Interviewer: The target is a bacterial HTH arsR-type domain-containing protein: MRLLADPTRIKILWALLQCETSVACLAGVVGAAPAAVSQHLGKLRLAGLVESRRVGSYIYYTAESPRVRALLAEALNQSQFIQQVAGRQS

The starting binder is a nanobody, numbered sequentially rather than by an antibody scheme: QVQLQESGGGLVQPGGSLRLSCAASGFILIIANMSWVRQAPGEGREWVSVIAGFSGDTYYVDSVKGRFTIARDNVKNTLYLLMDSLKSDDTAVYYCAKTFRLFRPGESDYWGQGTQVTVSS

Computed backbone of the complex, before any changes:
Amino acid sequence: MRLLADPTRIKILWALLQCETSVACLAGVVGAAPAAVSQHLGKLRLAGLVESRRVGSYIYYTAESPRVRALLAEALNQSQFIQQVAGRQS
Amino acid sequence: QVQLQESGGGLVQPGGSLRLSCAASGFILIIANMSWVRQAPGEGREWVSVIAGFSGDTYYVDSVKGRFTIARDNVKNTLYLLMDSLKSDDTAVYYCAKTFRLFRPGESDYWGQGTQVTVSS
């Protein structure tokens, strides 16, 4: 969970679960400088959570989907679990 | 679950226009890579256009540039293909697709049922 202590990394992982995208697009989505996004991606890639693909001179990223979904689901489900309790009481 | 429903096809004369719609449910359309793909009779599927998730950058196959426009509406969660200056070569079944990768279809992509476009005099 230390990798998910930074909200910028959470946003990056969420975006990469939606579709393959670039550093430039991610920088816009998370509101950070491209260099900062690149540093986060480097750490996430070393942790096995993201992969990269080279297309010409550009690099595109995807999330390692099952592991990232599990990590984000754990972080989010505590809040969503409490909300879902009302539906199960009926 | 992801569902895609195309509409707006029909019979049109050469030089005419049509607007295709793809109603999407089960996901937020503007954060997905969305494509239009067509299949003419007796031929394979041909990629026509894609709009990239997040940025909204648009791409077209050369044969439709300047005539077709891909667009999306985040309020209606609907993808569009505006087709102008239609030619007989544009006759095909048009499919809406949700793709994960840019410029490359994959096994986990989602497809609609298709809508027929026929261009004839």

Where is the site?

Designer: It spans the target's helical residues Trp14 to Gln18, Cys25 and Val29, loop residues Cys19 and Glu20, and strand residues Arg53, Val55, Tyr60, Thr62 and Ala63. Every structure and outcome here is computed, not measured.

Interviewer: What does Phe103Tyr/Arg104Trp do in the binder's CDR3?

Designer: Predicted binding is reduced. It adds a hydroxyl and trades a positive charge for a bulky ring, but neither the start nor this mutant docks reliably, so contacts cannot say why.

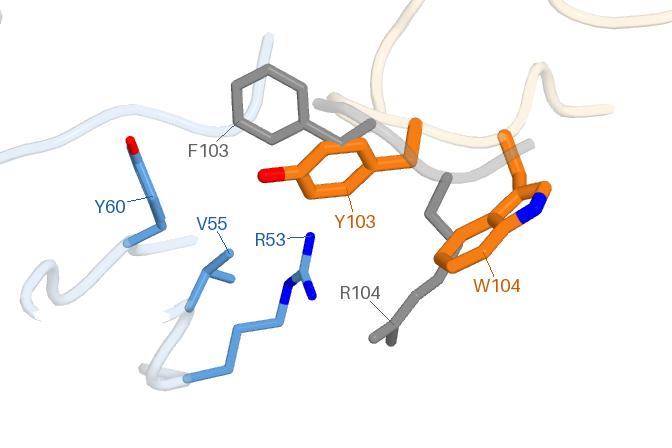
Phe103Tyr/Arg104Trp near target Arg53, Val55 and Tyr60, with old side chains gray, new ones orange and target residues blue. Only one of the repeated predictions is pictured each time, with dashes for its possible hydrogen bonds; the discussion ignores those that don't recur across predictions.

Interviewer: And Phe100Leu, in the same loop?

Designer: It underperforms in silico. The aromatic ring may matter, though there is no dependable pose to show how.

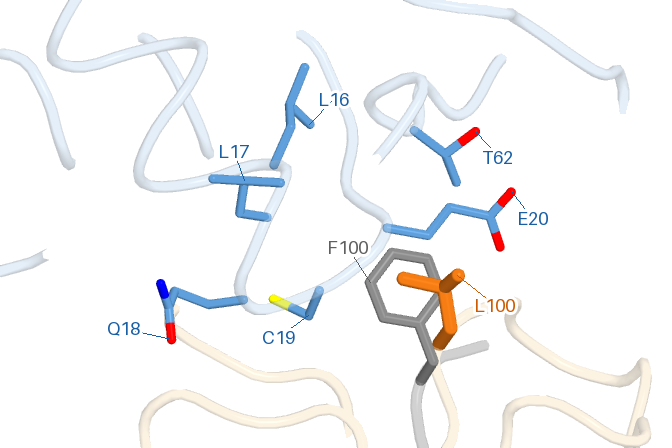
Phe100Leu with target Leu16 to Glu20 and Thr62.

Interviewer: What about Ser55Leu/Arg104Asp?

Designer: The predicted effect is negative. CDR2 gains a hydrophobic side chain and a CDR3 charge reverses, but the binder's placement stays uncertain, as does the cause.

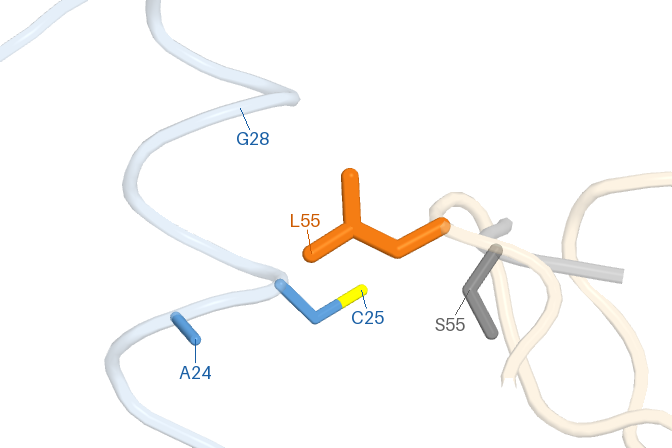
Ser55Leu with target Ala24, Cys25 and Gly28.

Interviewer: And Arg101Asn in CDR3?

Designer: It is predicted to be harmful. A short neutral amide replaces a long cation, again without interpretable contacts. The start remains the template, the design each mutant is built on.

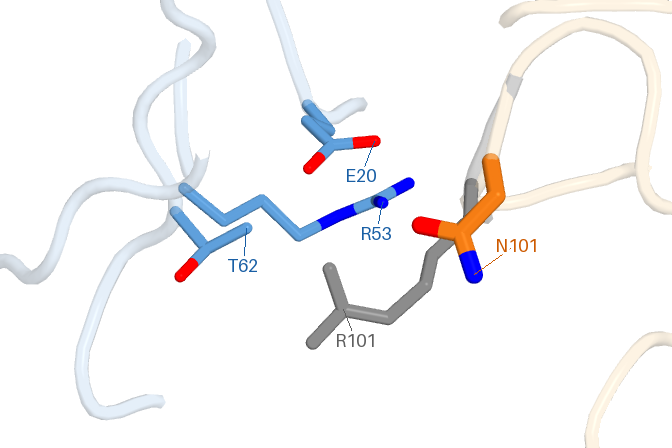
Arg101Asn with target Glu20, Arg53 and Thr62.

Interviewer: How does Ile31Asn/Leu102Ile fare?

Designer: It is expected to be a much stronger binder and becomes the template. A credible pose emerges, with Asn31 in CDR1 against target Gln18. In CDR3, Ile102 rests on target Tyr60 while its backbone hydrogen-bonds to target Glu20 and Arg53. Isoleucine's branching near the backbone may favor an extended loop, and asparagine may suit its polar neighbor, but neither mutation can be credited alone.

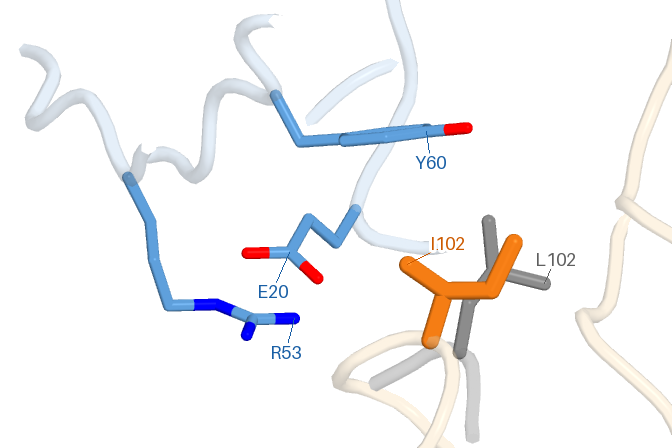
Leu102Ile with target Glu20, Arg53 and Tyr60.

Interviewer: What does Phe100Tyr do?

Designer: Predicted binding is improved, and the mutation is kept. Phenylalanine already lies against target Gln18, Cys19 and Thr62 and pairs backbone to backbone with Glu20. Tyrosine retains all that, adds packing against Glu20, and hydrogen-bonds to the target backbone at Leu16 and Ala63. Its hydroxyl probably anchors the ring between helix and strand.

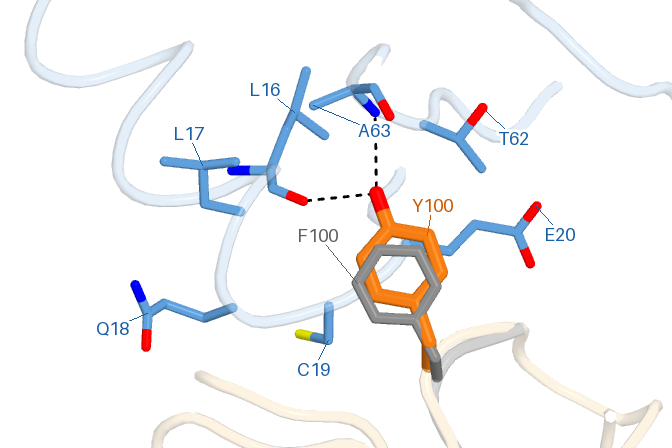
Phe100Tyr with target Leu16 to Glu20, Thr62 and Ala63.

Interviewer: And Asn31Val/Ile102Pro?

Designer: The predicted effect is strongly negative, and the pose becomes unreliable. Valine removes the amide beside target Gln18. Proline has no backbone NH and restricts the loop, which could disrupt the hydrogen bonding to target Glu20 and Arg53. Either might be responsible.

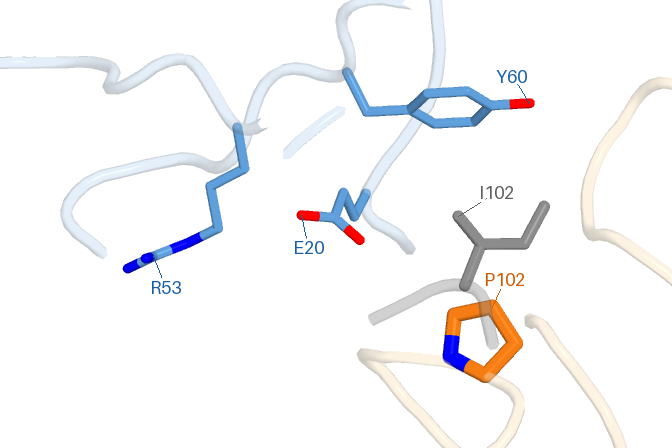
Ile102Pro with target Glu20, Arg53 and Tyr60.

Interviewer: What about Phe54Pro/Tyr100Thr?

Designer: It is expected to be a far weaker binder, with no settled placement. In the template, Phe54 of CDR2 covers a largely hydrophobic target patch of Trp14, Ala15, Gln18, Cys19, Cys25 and Val29. Proline probably cannot cover it, and threonine seems too short for Tyr100's hydrogen bonds.

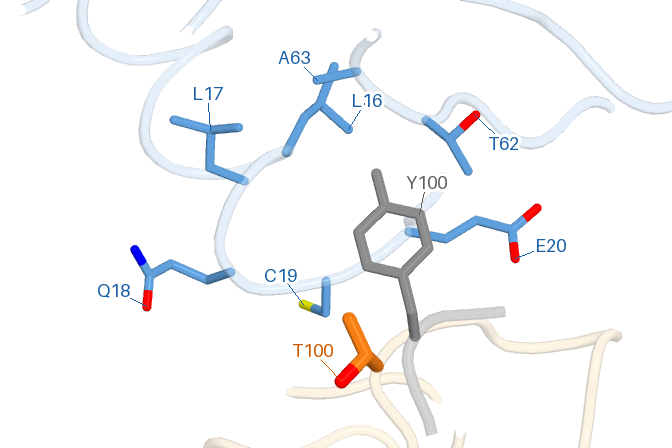
Tyr100Thr with target Leu16 to Glu20, Thr62 and Ala63.

Interviewer: And Phe54Leu/Arg101Lys?

Designer: Predicted binding is sharply reduced and docking is uncertain, although hydrophobicity and charge are conserved. Leucine lacks Phe54's flat face. Lysine lacks the guanidinium of Arg101, which lies against target Glu20 and near target Arg53. Shape seems to matter at one or both positions.

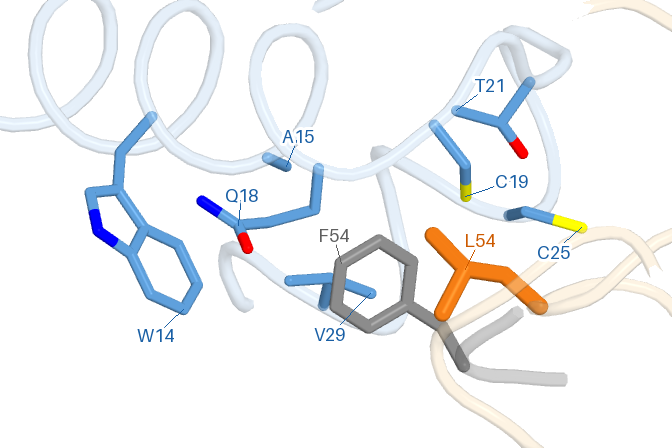
Phe54Leu with target Trp14, Ala15, Gln18, Cys19, Cys25 and Val29.

Interviewer: How does Arg101Tyr compare?

Designer: It underperforms in silico, though it keeps a pose. Tyrosine touches target Thr62 instead of Glu20, and binder Arg104 settles against target Arg53. Removing a positive charge near Arg53 apparently does not repay losing the Glu20 contact.

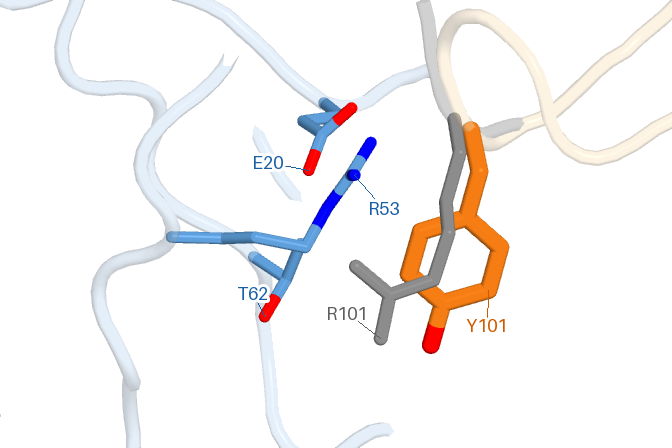
Arg101Tyr with target Glu20, Arg53 and Thr62.

Interviewer: What about Tyr100Phe/Ile102Pro?

Designer: It is predicted to be very harmful, leaving no trustworthy pose. The hydroxyl that reaches target Leu16 and Ala63 is gone. Yet the earlier template with Phe100 docks, and differs from this mutant only at 102, so proline is enough to unsettle the pose, plausibly by disturbing backbone hydrogen bonds.

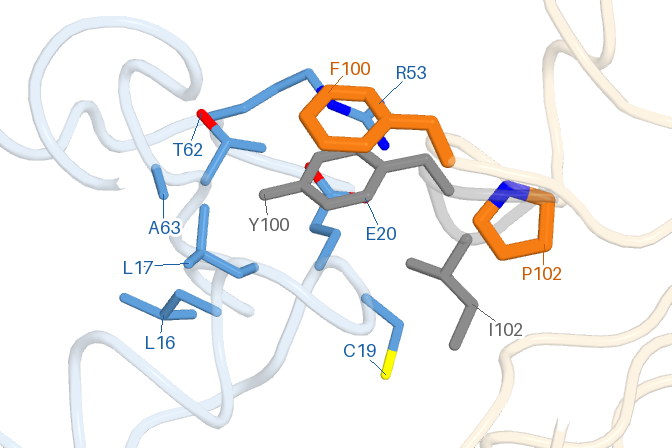
Tyr100Phe/Ile102Pro laid onto the template's pose, with target Leu16, Glu20, Arg53 and Ala63.

Interviewer: And Tyr100Glu alone?

Designer: Predicted binding is greatly reduced, and the binder has no clear seat. Glutamate gives up the ring against target Gln18, Cys19 and Thr62 and would bring negative charge beside target Glu20. Both effects may contribute.

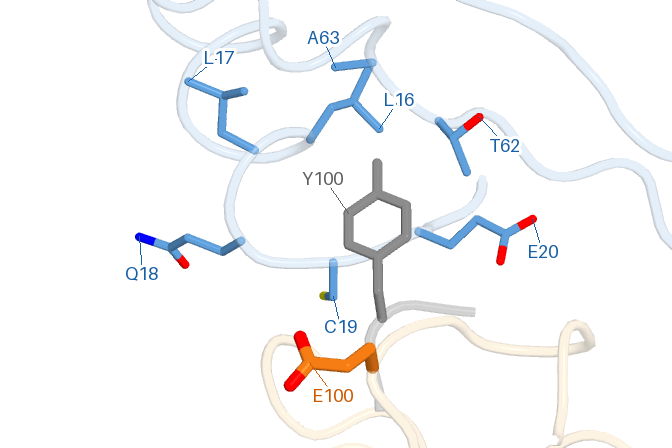
Tyr100Glu with target Leu16 to Glu20, Thr62 and Ala63.

Interviewer: What does Phe54Val/Tyr100Val do?

Designer: It underperforms badly in silico, without a convincing pose. Valines are hydrophobic but probably too small to fill the spaces of the two rings, and they offer no hydroxyl to the target backbone.

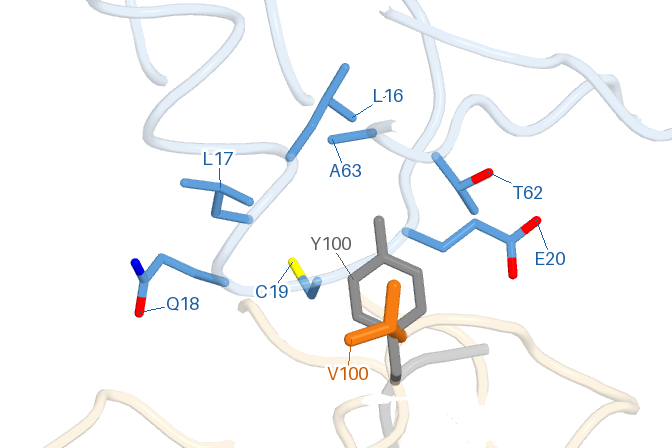
Tyr100Val with target Leu16 to Glu20, Thr62 and Ala63.

Interviewer: And Ile30Ser/Tyr59Leu?

Designer: The predicted effect is positive, making this the template. Position 30 in CDR1 has no steady target contact before or after, and position 59 in CDR2 only grazes target Tyr60 either way. Elsewhere, binder Arg104 gains packing against target Arg53, while binder Phe103 loses its packing against target Val55. These shifts do not clearly explain the gain.

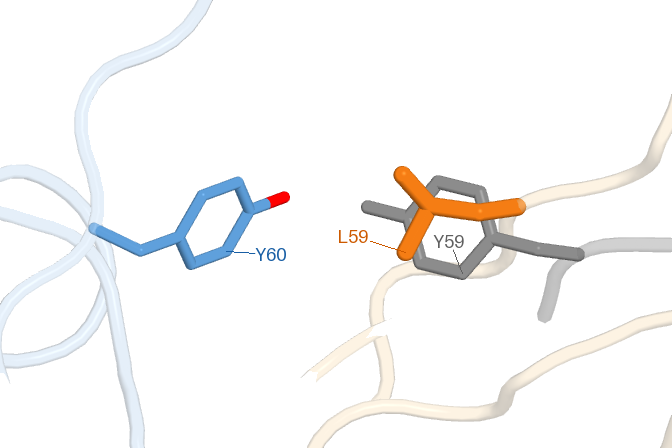
Tyr59Leu with target Tyr60.

Interviewer: How about Leu59Lys/Ile102Asp?

Designer: It is expected to be a much weaker binder, and its placement is unresolved. Both positions beside target Tyr60 turn from hydrophobic to charged. Aspartate may forfeit Ile102's packing on that ring and repel target Glu20, though lysine could share the blame.

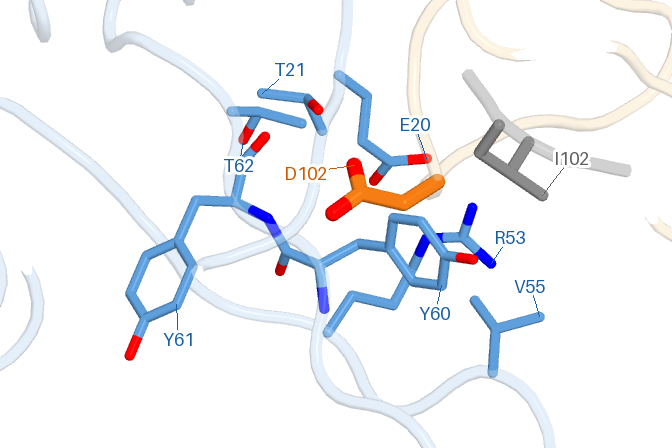
Ile102Asp laid onto the template's pose, with target Glu20, Arg53, Val55 and Tyr60.

Interviewer: And Ala32Arg/Tyr100Arg?

Designer: The pair is predicted to be highly harmful, with no reliable docking. Ala32 in CDR1 just brushes target Cys19, where arginine might crowd the interface. At 100, a flexible cation is unlikely to reproduce tyrosine's fit.

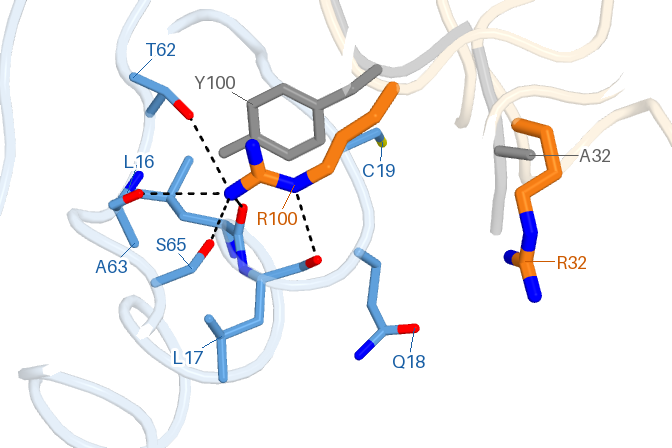
Ala32Arg/Tyr100Arg with target Leu16 to Cys19, Thr62, Ala63 and Ser65.

Interviewer: What about Tyr100Gly/Arg104Glu?

Designer: The predicted effect is large and negative, and the pose is uncertain. Glycine removes all of Tyr100's side-chain contacts. Glutamate at 104 could in principle attract target Arg53, but any such benefit does not rescue the pair.

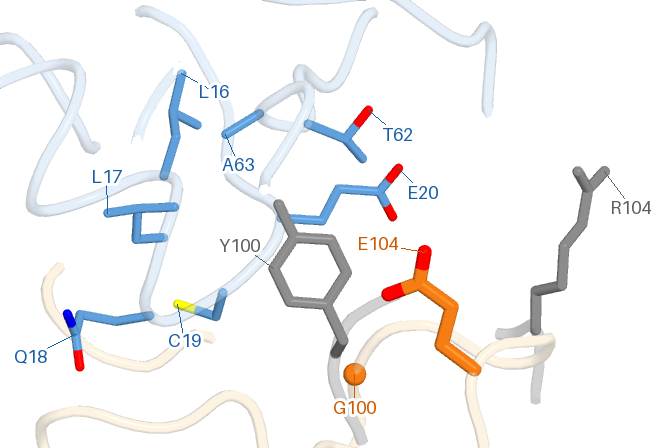
Tyr100Gly/Arg104Glu laid onto the template's pose, with target Leu16 to Glu20, Thr62 and Ala63.

Interviewer: And Tyr100Asp/Phe103Lys?

Designer: Predicted binding is severely reduced, with no dependable pose. Binder Phe103 only skims target Val55, so aspartate near target Glu20 is the likelier cause, echoing Tyr100Glu, though this mutant does not separate the two.

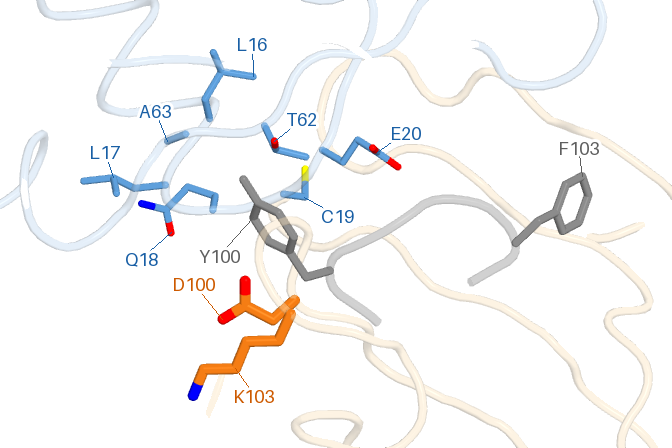
Tyr100Asp/Phe103Lys laid onto the template's pose, with target Leu16 to Glu20, Thr62 and Ala63.

Interviewer: Which design comes out best?

Designer: The one carrying Ile30Ser/Ile31Asn/Tyr59Leu/Phe100Tyr/Leu102Ile. It is expected to be a far stronger binder than the start, with moderate confidence in its modelled interface. Its sequence is: QVQLQESGGGLVQPGGSLRLSCAASGFILSNANMSWVRQAPGEGREWVSVIAGFSGDTLYVDSVKGRFTIARDNVKNTLYLLMDSLKSDDTAVYYCAKTYRIFRPGESDYWGQGTQVTVSS

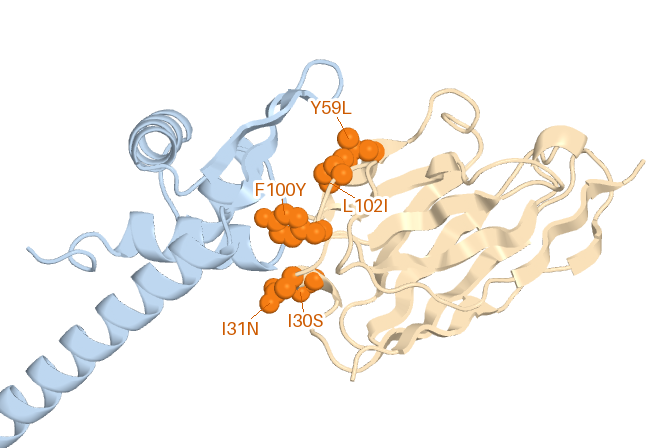
The final complex, with the target pale blue, the binder pale orange and side chains that differ from the start as orange spheres.

Interviewer: What does this target want from a binder?

Designer: The predictions favor two aromatic anchors. Tyrosine at binder position 100 is the best supported, with its ring against target Gln18 to Glu20 and Thr62 and its hydroxyl bonded to the backbone of Leu16 and Ala63. Phenylalanine at 54 covers the target's helical patch around Trp14 and Val29, though it is only ever mutated alongside another residue.

They also favor arginine at 101, which forms a salt bridge with target Glu20 in the final model, and isoleucine at 102, with its side chain on target Tyr60 and its backbone available for hydrogen bonds. That isoleucine arrives together with binder Asn31, so they share the credit. In support, binder Asn33 meets target Cys19 and the Glu20 backbone, binder Ser55 meets target Cys25, and binder Arg104 meets target Arg53.

The predictions argue against small or charged residues at 100, proline at 102, and asparagine or tyrosine at 101. On the less direct evidence of paired mutations, they also discourage shrinking Phe54 or placing an acid at 102.